# Substitutions in a minibinder designed against an SgcJ/EcaC family oxidoreductase

The target was a bacterial SgcJ/EcaC family oxidoreductase.

Target sequence: MKRTFTVIAMLLIIPSFVAGQTTGSKAGRIVSTHDEDVIRKVLADFIASWNKHDARAFSMVFAEDADFTNVRGMSAHGRAEVEKFHAPLFATRFKDTHQKITDTKIRFIKPDVAAVDARWEMTGAKNPEGQDIPLRKGLLNFVMTKENDKWFITVMHNMDLPESR

Starting binder sequence: SEKVESSFQWFLQNLLNLYYAIRGFEFAKKAKKKGGKKEDVDKAGEDLFFAILFFLEALSEFLSDLKNNASPEEIKRYLEQLERFIKSL

Modelled complex:
């Protein structure tokens, strides 16, 4: 009686443990979905701060030691330098611009490191001749990292994607 | 050298911003002669004014960093990079 009861209890426990452990894809998907939602919120803040032309708010989505590189290969190193880099642009050349992300691909390299590709479109930009560019397109490549349960842009490279050149 | 690199990158960006503001002002004036709005010239003029001020600030910072933090070899290298950048405009 005691041995038969022990076997039944062990069988009931084993399926529960195996089921709980083998549903790790459900738990992993929930964790990954949460981190993806947080990452998408950071990208939304990146775009919202650009569209407000607010260099301080724009800098806050970057890691403290972030590397920023624009479409011309110009760079800024660190959050403070990202703010300083954009303040003149948001006051002048980009003050009438409006940007949106049209497509996002998120790839987790590690649980706390993501590679993110974001296609963007922008209106209100001018070419070097001062003419309006009807719709400027580009691709942002991010390395994002999780620090203290928050996600930041740690590396950014940007490129123009002109359809007709 | 890290300080100089940072102020150099910011200086180049503000030099480019000034270049765009100059060209934007020229375009707005030309467009006004063809029936464009005075308001567009005024906006481009305001952009040019601030672009000049930002450029002068960035130039002052870069020159100070060159004087205080750069070797003669680094100064030569930055001057060569600047020459190439200007020629690319």
């Amino acid at each position: 009686m005691k041995r038969t009861f022990t076997v039944i209890a062990m069988l009931l426990i084993i399926p529960s443990f195996v089921a709980g452990q083998t549903t790790g894809s459900k738990a992993g998907r929930i964790v990954s979905t949460h981190d993806e939602d947080v990452i998408r919120k950071v990208l939304a803040d990146f775009i919202a701060s650009w569209n407000k032309h607010d260099a301080r708010a724009f800098s806050m989505v970057f890691a403290e030691d972030a590397d920023f590189t624009n479409v011309r290969g110009m760079s800024a190193h660190g959050r403070a330098e990202v703010e300083k880099f954009h303040a003149p642009l948001f006051a002048t050349r980009f003050k009438d611009t409006h940007q949106k992300i049209t497509d996002t691909k998120i790839r987790f390299i590690k649980p706390d490191v993501a590679a993110v590709d974001a296609r963007w479109e922008m209106t209100g930009a001018k070419n070097p001749e001062g003419q309006d560019i009807p719709l400027r397109k580009g691709l942002l490549n991010f390395v994002m990292t999780k620090e203290n349960d928050k996600w930041f842009i740690t590396v950014m490279h940007n490129m123009d994607l002109p359809e007709s050149r | 050298s890290e300080k100089v690199e940072s102020s150099f990158q910011w200086f180049l960006q503000n030099l480019l911003n000034l270049y765009y503001a100059i060209r934007g002002f020229e375009f707005a004036k030309k467009a006004k002669k063809k029936g464009g709005k005075k308001e567009d010239v005024d906006k481009a003029g305001e952009d040019l004014f601030f672009a000049i001020l930002f450029f002068l600030e960035a130039l002052s910072e870069f020159l100070s960093d060159l004087k205080n933090n750069a070797s003669p070899e680094e100064i030569k290298r930055y001057l060569e990079q600047l020459e190439r950048f200007i020629k690319s405009l």

All structures and effects on binding were computed with a model, and none was measured.

1. N14D with Y20L scored far below the starting design, which remained the parent sequence, the best design so far. In the binder's first helix, N14 had rested against target P88, and Y20 against target R93, N127 and P128. The variant could not be placed reliably, so either the new charge or the lost ring may have been responsible.

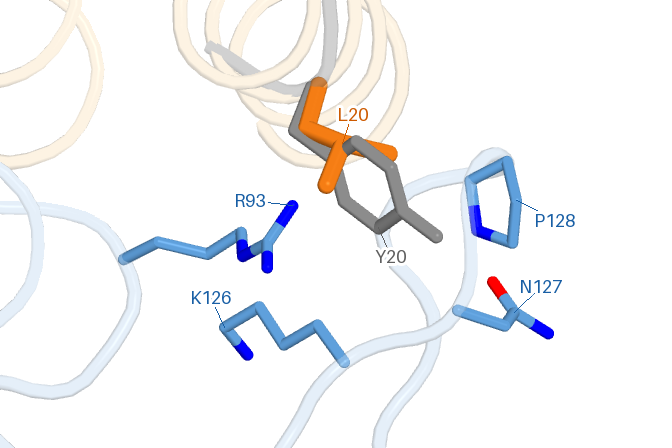
Y20L overlaid on the parent's pose near target R93, N127 and P128, with the old side chain gray, the new one orange and target residues blue. Dashes in these pictures mark polar contacts in a single prediction; the text goes by what most predictions agree on, which may be fewer bonds.

2. N17D with Y20F was also predicted to be severely damaging, and the binding mode became uncertain. Binder N17 had contacted target L89 and hydrogen-bonded to target T92. Aspartate introduced a charge beside that leucine, while phenylalanine kept the ring at position 20 without its hydroxyl. Their effects could not be separated.

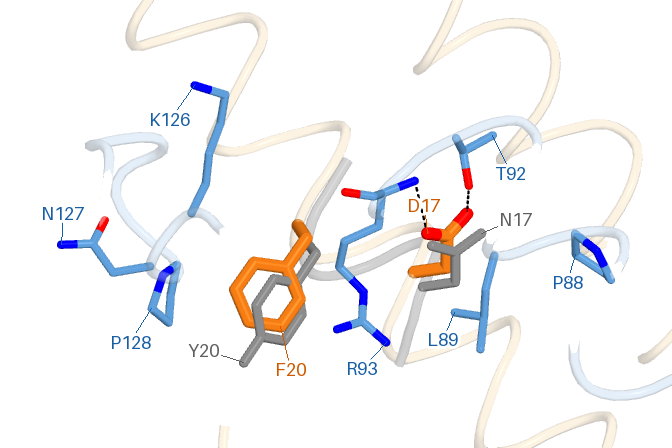
Y20F and N17D near target L89, T92, R93 and P128.

3. Q13E with E61K was inferior by the score. Binder E13 retained glutamine's contacts with target M74, F85 and L89, adding a hydrogen bond to N70 and a salt bridge to R93. In the second helix, K61 lost glutamate's salt bridge to target K84. That loss, or the cost of placing a charge among hydrophobic residues, may have outweighed the new bonds.

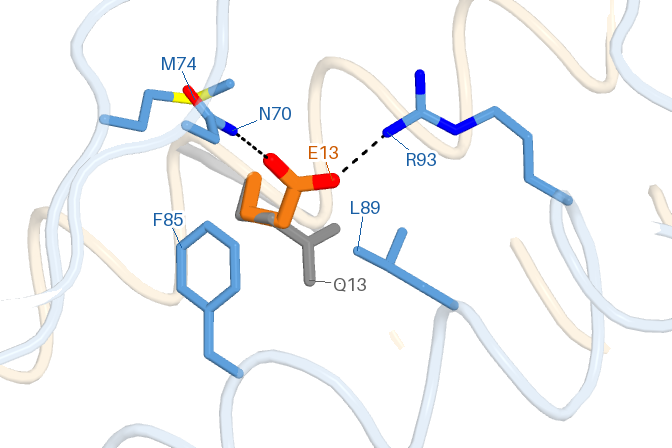
Q13E among target N70, M74, F85, L89 and R93.

4. Y20G with F27L scored far below the parent sequence and yielded no dependable complex. It removed two first-helix rings that had met a target loop, Y20 at N127 and P128, and F27 at G130 and Q131. Glycine also tends to destabilize helices.

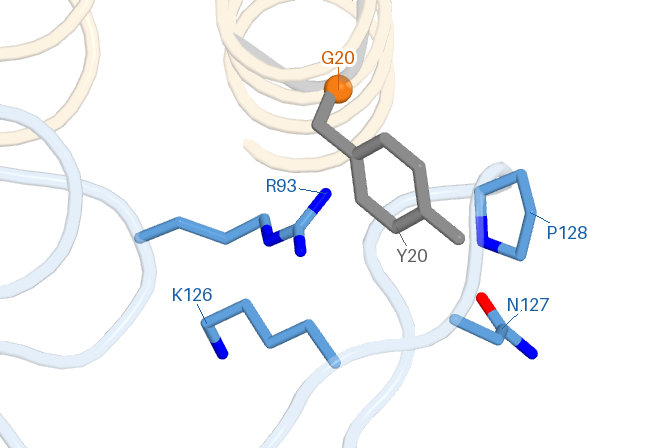
Y20G overlaid on the parent's pose near target R93, N127 and P128.

5. Predicted affinity was much lower for F27Y with F54M. Binder Y27 still lay against target G130 and Q131, but M54, in the second helix, kept only P88 of phenylalanine's two target partners, P88 and A91. Binder N17 exchanged its contacts with target L89 and T92 for a hydrogen bond to R93, suggesting a disturbance beyond the substituted sites.

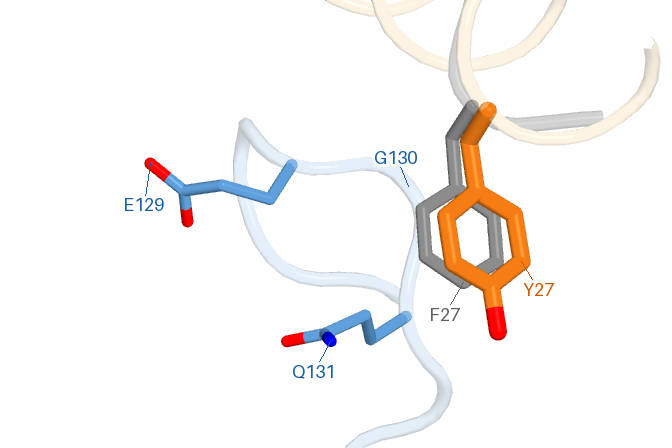
F27Y beside target E129, G130 and Q131.

6. F27N alone scored below the parent sequence. Where the binder's ring had covered target G130 and Q131, asparagine only grazed G130. Glycine leaves its backbone exposed, and a broad, flat side chain probably suited that surface better than a small polar one.

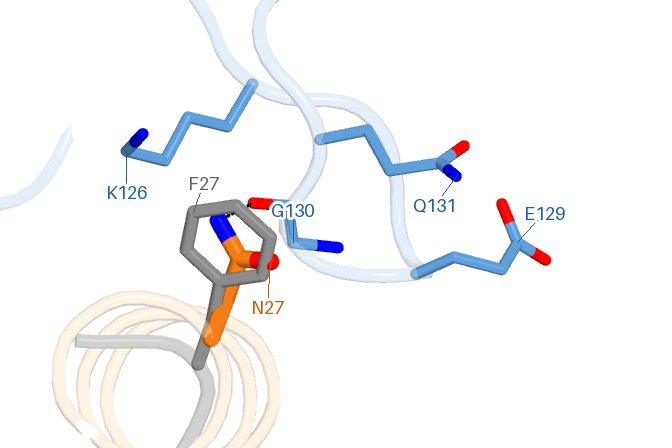
F27N beside target G130 and Q131.

7. W10Y was predicted to be advantageous, and the variant became the parent sequence. In the first helix, tryptophan had contacted target K84 and P88 and hydrogen-bonded to the K84 backbone. Tyrosine gave up that bond but kept both contacts and also reached target F85. The smaller ring may have fitted this target helix more closely.

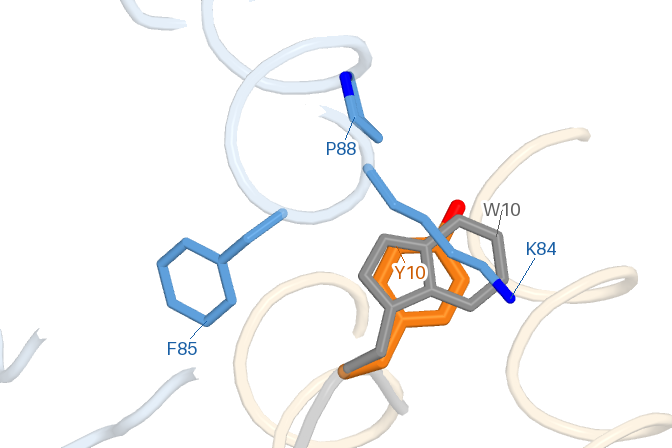
W10Y against target K84, F85 and P88.

8. F50I with E57A was superior by the score, and both second-helix substitutions were carried forward. Binder I50 settled against target T92, which phenylalanine had scarcely reached, while position 57 made no lasting target contact before or after. Binder D47 drew closer to target K95, although F54 lost target A91. A better isoleucine fit or alanine's preference for helices could each have contributed.

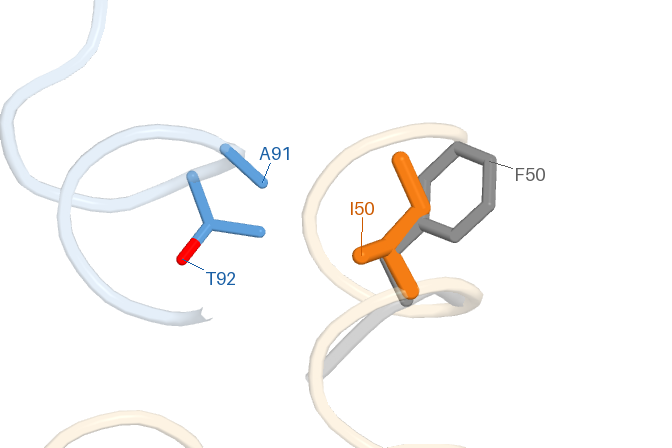
F50I near target A91 and T92.

9. K43E scored far below the new parent sequence, with no reliable placement on the target. Binder K43, in the second helix, had by then only brushed target K95. Glutamate would be expected to attract that lysine but repel the adjacent D96, and the marginal original contact did not explain so large a decline.

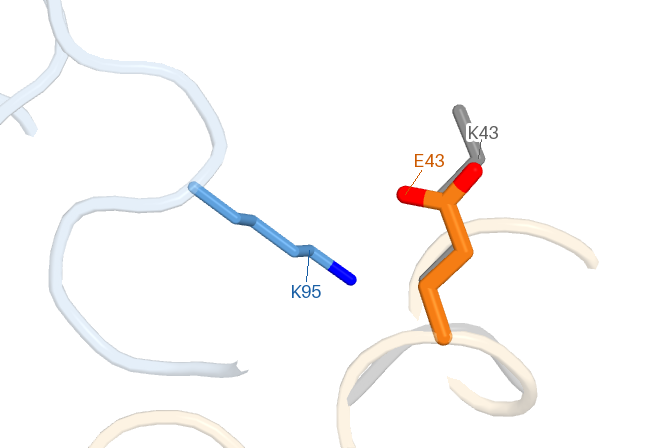
K43E overlaid on the parent's pose beside target K95.

10. F54M with L89K was predicted to be strongly damaging and left the complex poorly defined. Binder F54 had lain against target P88, whereas the binder's terminal L89 made only a glancing contact with target R72. Losing a ring against proline and placing lysine near arginine were both plausible costs. F54M had now appeared in two much poorer variants, though never alone.

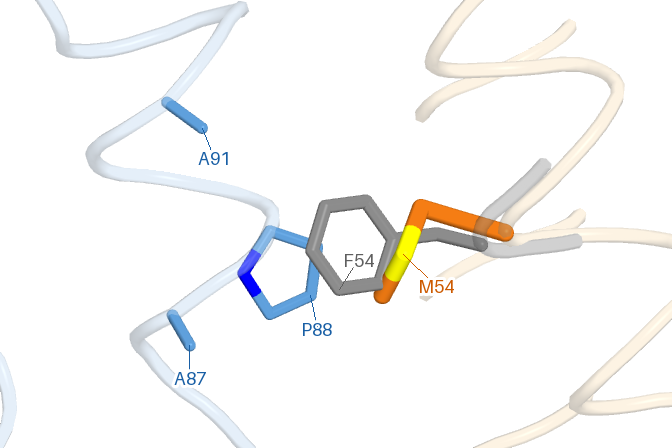
F54M overlaid on the parent's pose near target A87, P88 and A91.

11. Predicted affinity was lower for E61D with S88D. Binder D61 preserved the salt bridge to target K84 despite its shorter reach. In the third helix, D88 lost serine's hydrogen bond to target R72 and found no stable partner. An opposite charge nearby thus did not guarantee a salt bridge, although the decline could not be assigned to either substitution.

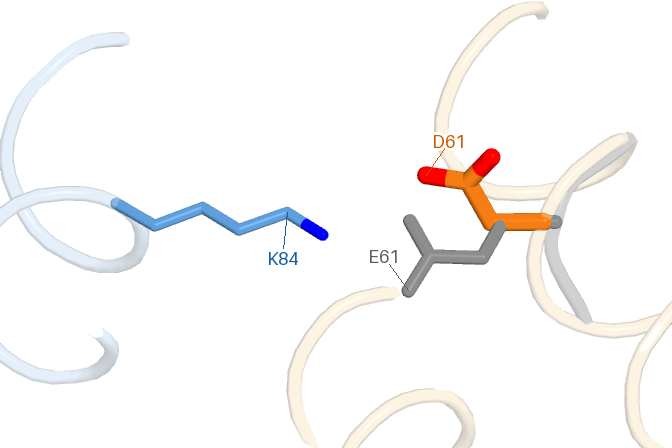
E61D beside target K84.

12. G24S with F27K was inferior by the score. Binder G24 had just reached target G130, and serine added only a faint contact with target K126. Binder K27 retained target G130 but lost Q131, consistent with a flexible chain covering the loop less well than a ring.

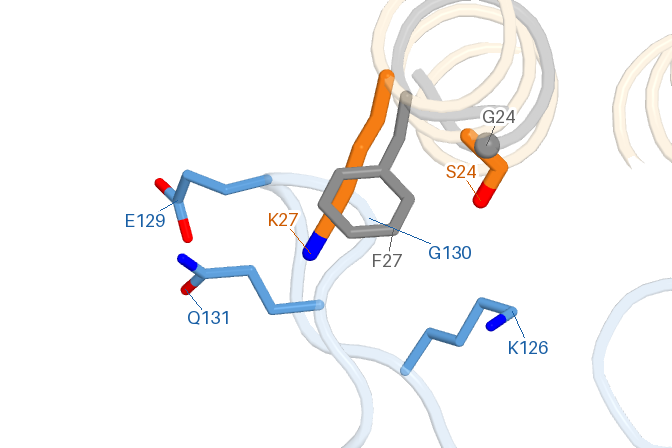
F27K and G24S near target K126, G130 and Q131.

13. Q13L with K43E scored above the parent sequence, and both substitutions were retained. Binder L13 met the same target residues as glutamine, M74, F85 and L89, but matched their hydrophobic character. Binder E43 turned a marginal contact with target K95 into close contact and a salt bridge, despite the like charge of target D96 nearby. This variant differed from variant 9 only by Q13L, so leucine reversed the outcome when E43 was present, perhaps by anchoring the complex. Whether E43 itself helped remained unknown.

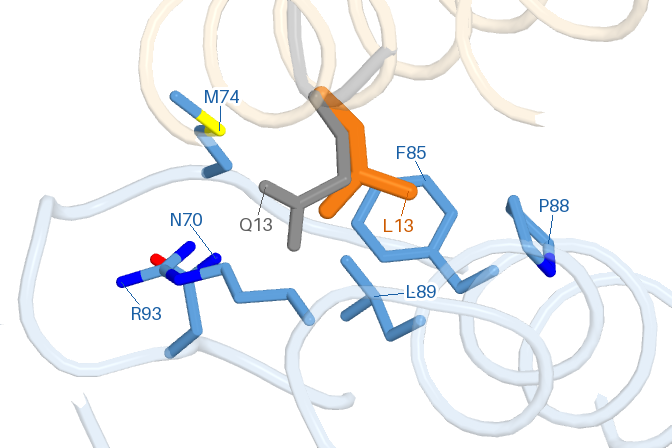
Q13L among target M74, F85, P88 and L89.

14. Q9D with R23K was predicted to be tolerated, scoring about level with the parent sequence, and was not retained. In the first helix, D9 kept glutamine's hydrogen bond to the target S75 backbone and added contact with M74. Binder K23 stayed against target P128 but lost arginine's hydrogen bond to its backbone. Gains and losses may have cancelled.

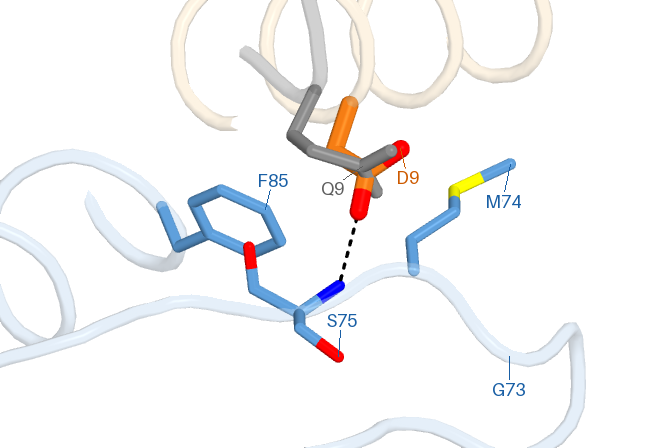
Q9D beside target M74 and S75.

15. F85M left predicted affinity essentially unchanged and was not carried forward. In the binder's third helix, methionine made much less contact with target M74 than phenylalanine had. Binder L12 moved against M74, however, and may have compensated.

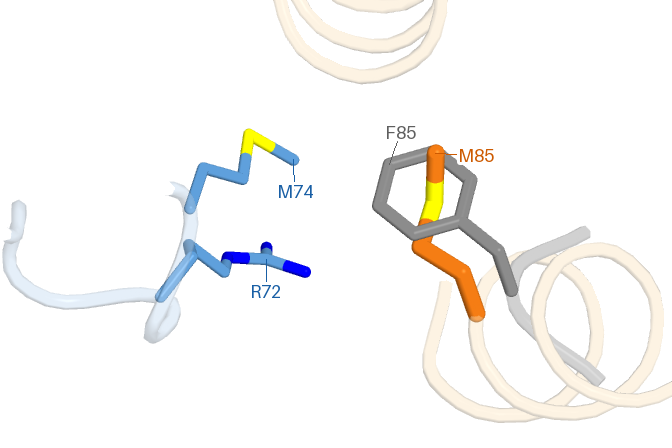
F85M near target R72 and M74.

16. Q9A scored below the parent sequence. Alanine could not form glutamine's hydrogen bond to the target S75 backbone and only skimmed target S75 and F85. Binder R23 also lost its backbone bond to target P128. The result suggested a preference at position 9 for a polar group able to reach the target strand.

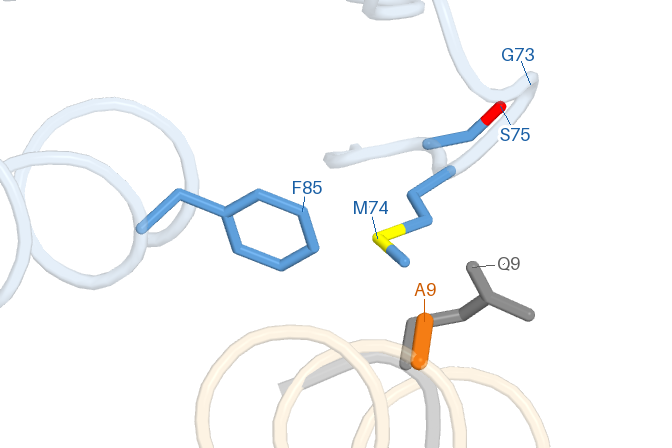
Q9A near target S75 and F85.

17. Q9K with F27K was far inferior by the score. Binder K9 kept the backbone hydrogen bond to target S75, while K27 bonded to the target G130 backbone but again lost Q131. Elsewhere, binder L16, D47 and S88 lost contacts with target M74, T92 and R72, respectively. The backbone bonds evidently did not compensate, though neither lysine was tested alone.

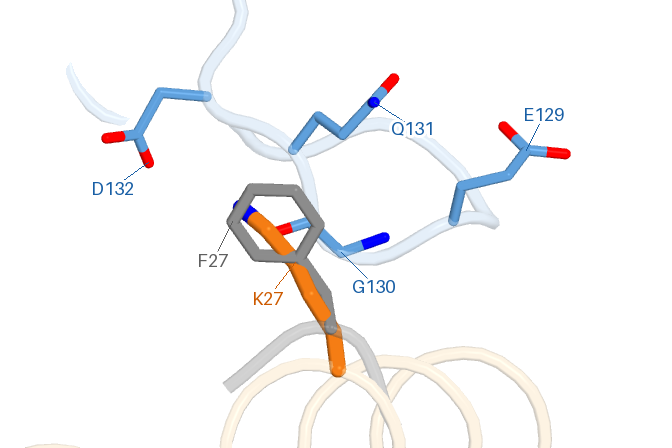
F27K beside target G130 and Q131.

The best design was variant 13, which carried W10Y, Q13L, K43E, F50I and E57A. It scored far above the starting design, and its interface was predicted with confidence.

Final binder sequence: SEKVESSFQYFLLNLLNLYYAIRGFEFAKKAKKKGGKKEDVDEAGEDLFIAILFFLAALSEFLSDLKNNASPEEIKRYLEQLERFIKSL

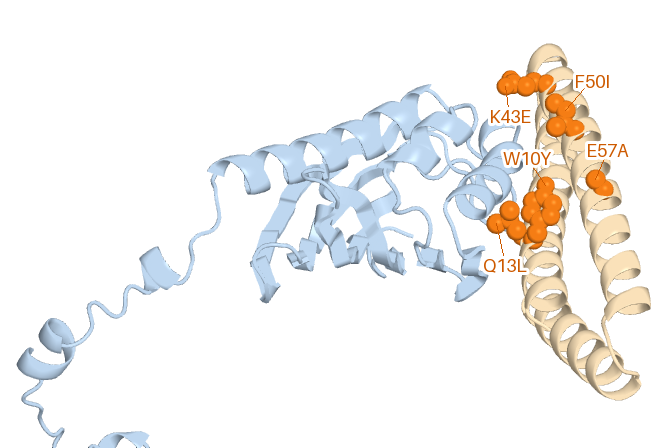
The whole final complex, with the target pale blue, the binder pale orange and side chains that differ from the start shown as orange spheres.

For this target, the predictions favored a hydrophobic center: binder L13 against target M74, F85 and L89, flanked by Y10 against target K84 and F85 and by L16 against target R72 and M74. They also favored rings on the target's loops, with F27 over G130 and Q131 and, on evidence from paired substitutions only, Y20 against R93, N127 and P128. In the second helix, the best design placed F54 against target P88 and the branched I50 against T92.

Around this center, the predictions favored a hydrogen-bonding side chain at binder position 9 for the target S75 backbone. The best design also kept hydrogen bonds from N17 to target T92 and from S88 to target R72, and paired acidic residues with target lysines, E61 with K84 and both D47 and E43 with K95. The clearest changes to avoid were asparagine at 27, alanine at 9, and glutamate at 43 without leucine at 13. Replacing Y20 or F54, placing lysine at 27 or reversing the charge at 61 also accompanied lower predicted affinity, although always alongside another substitution.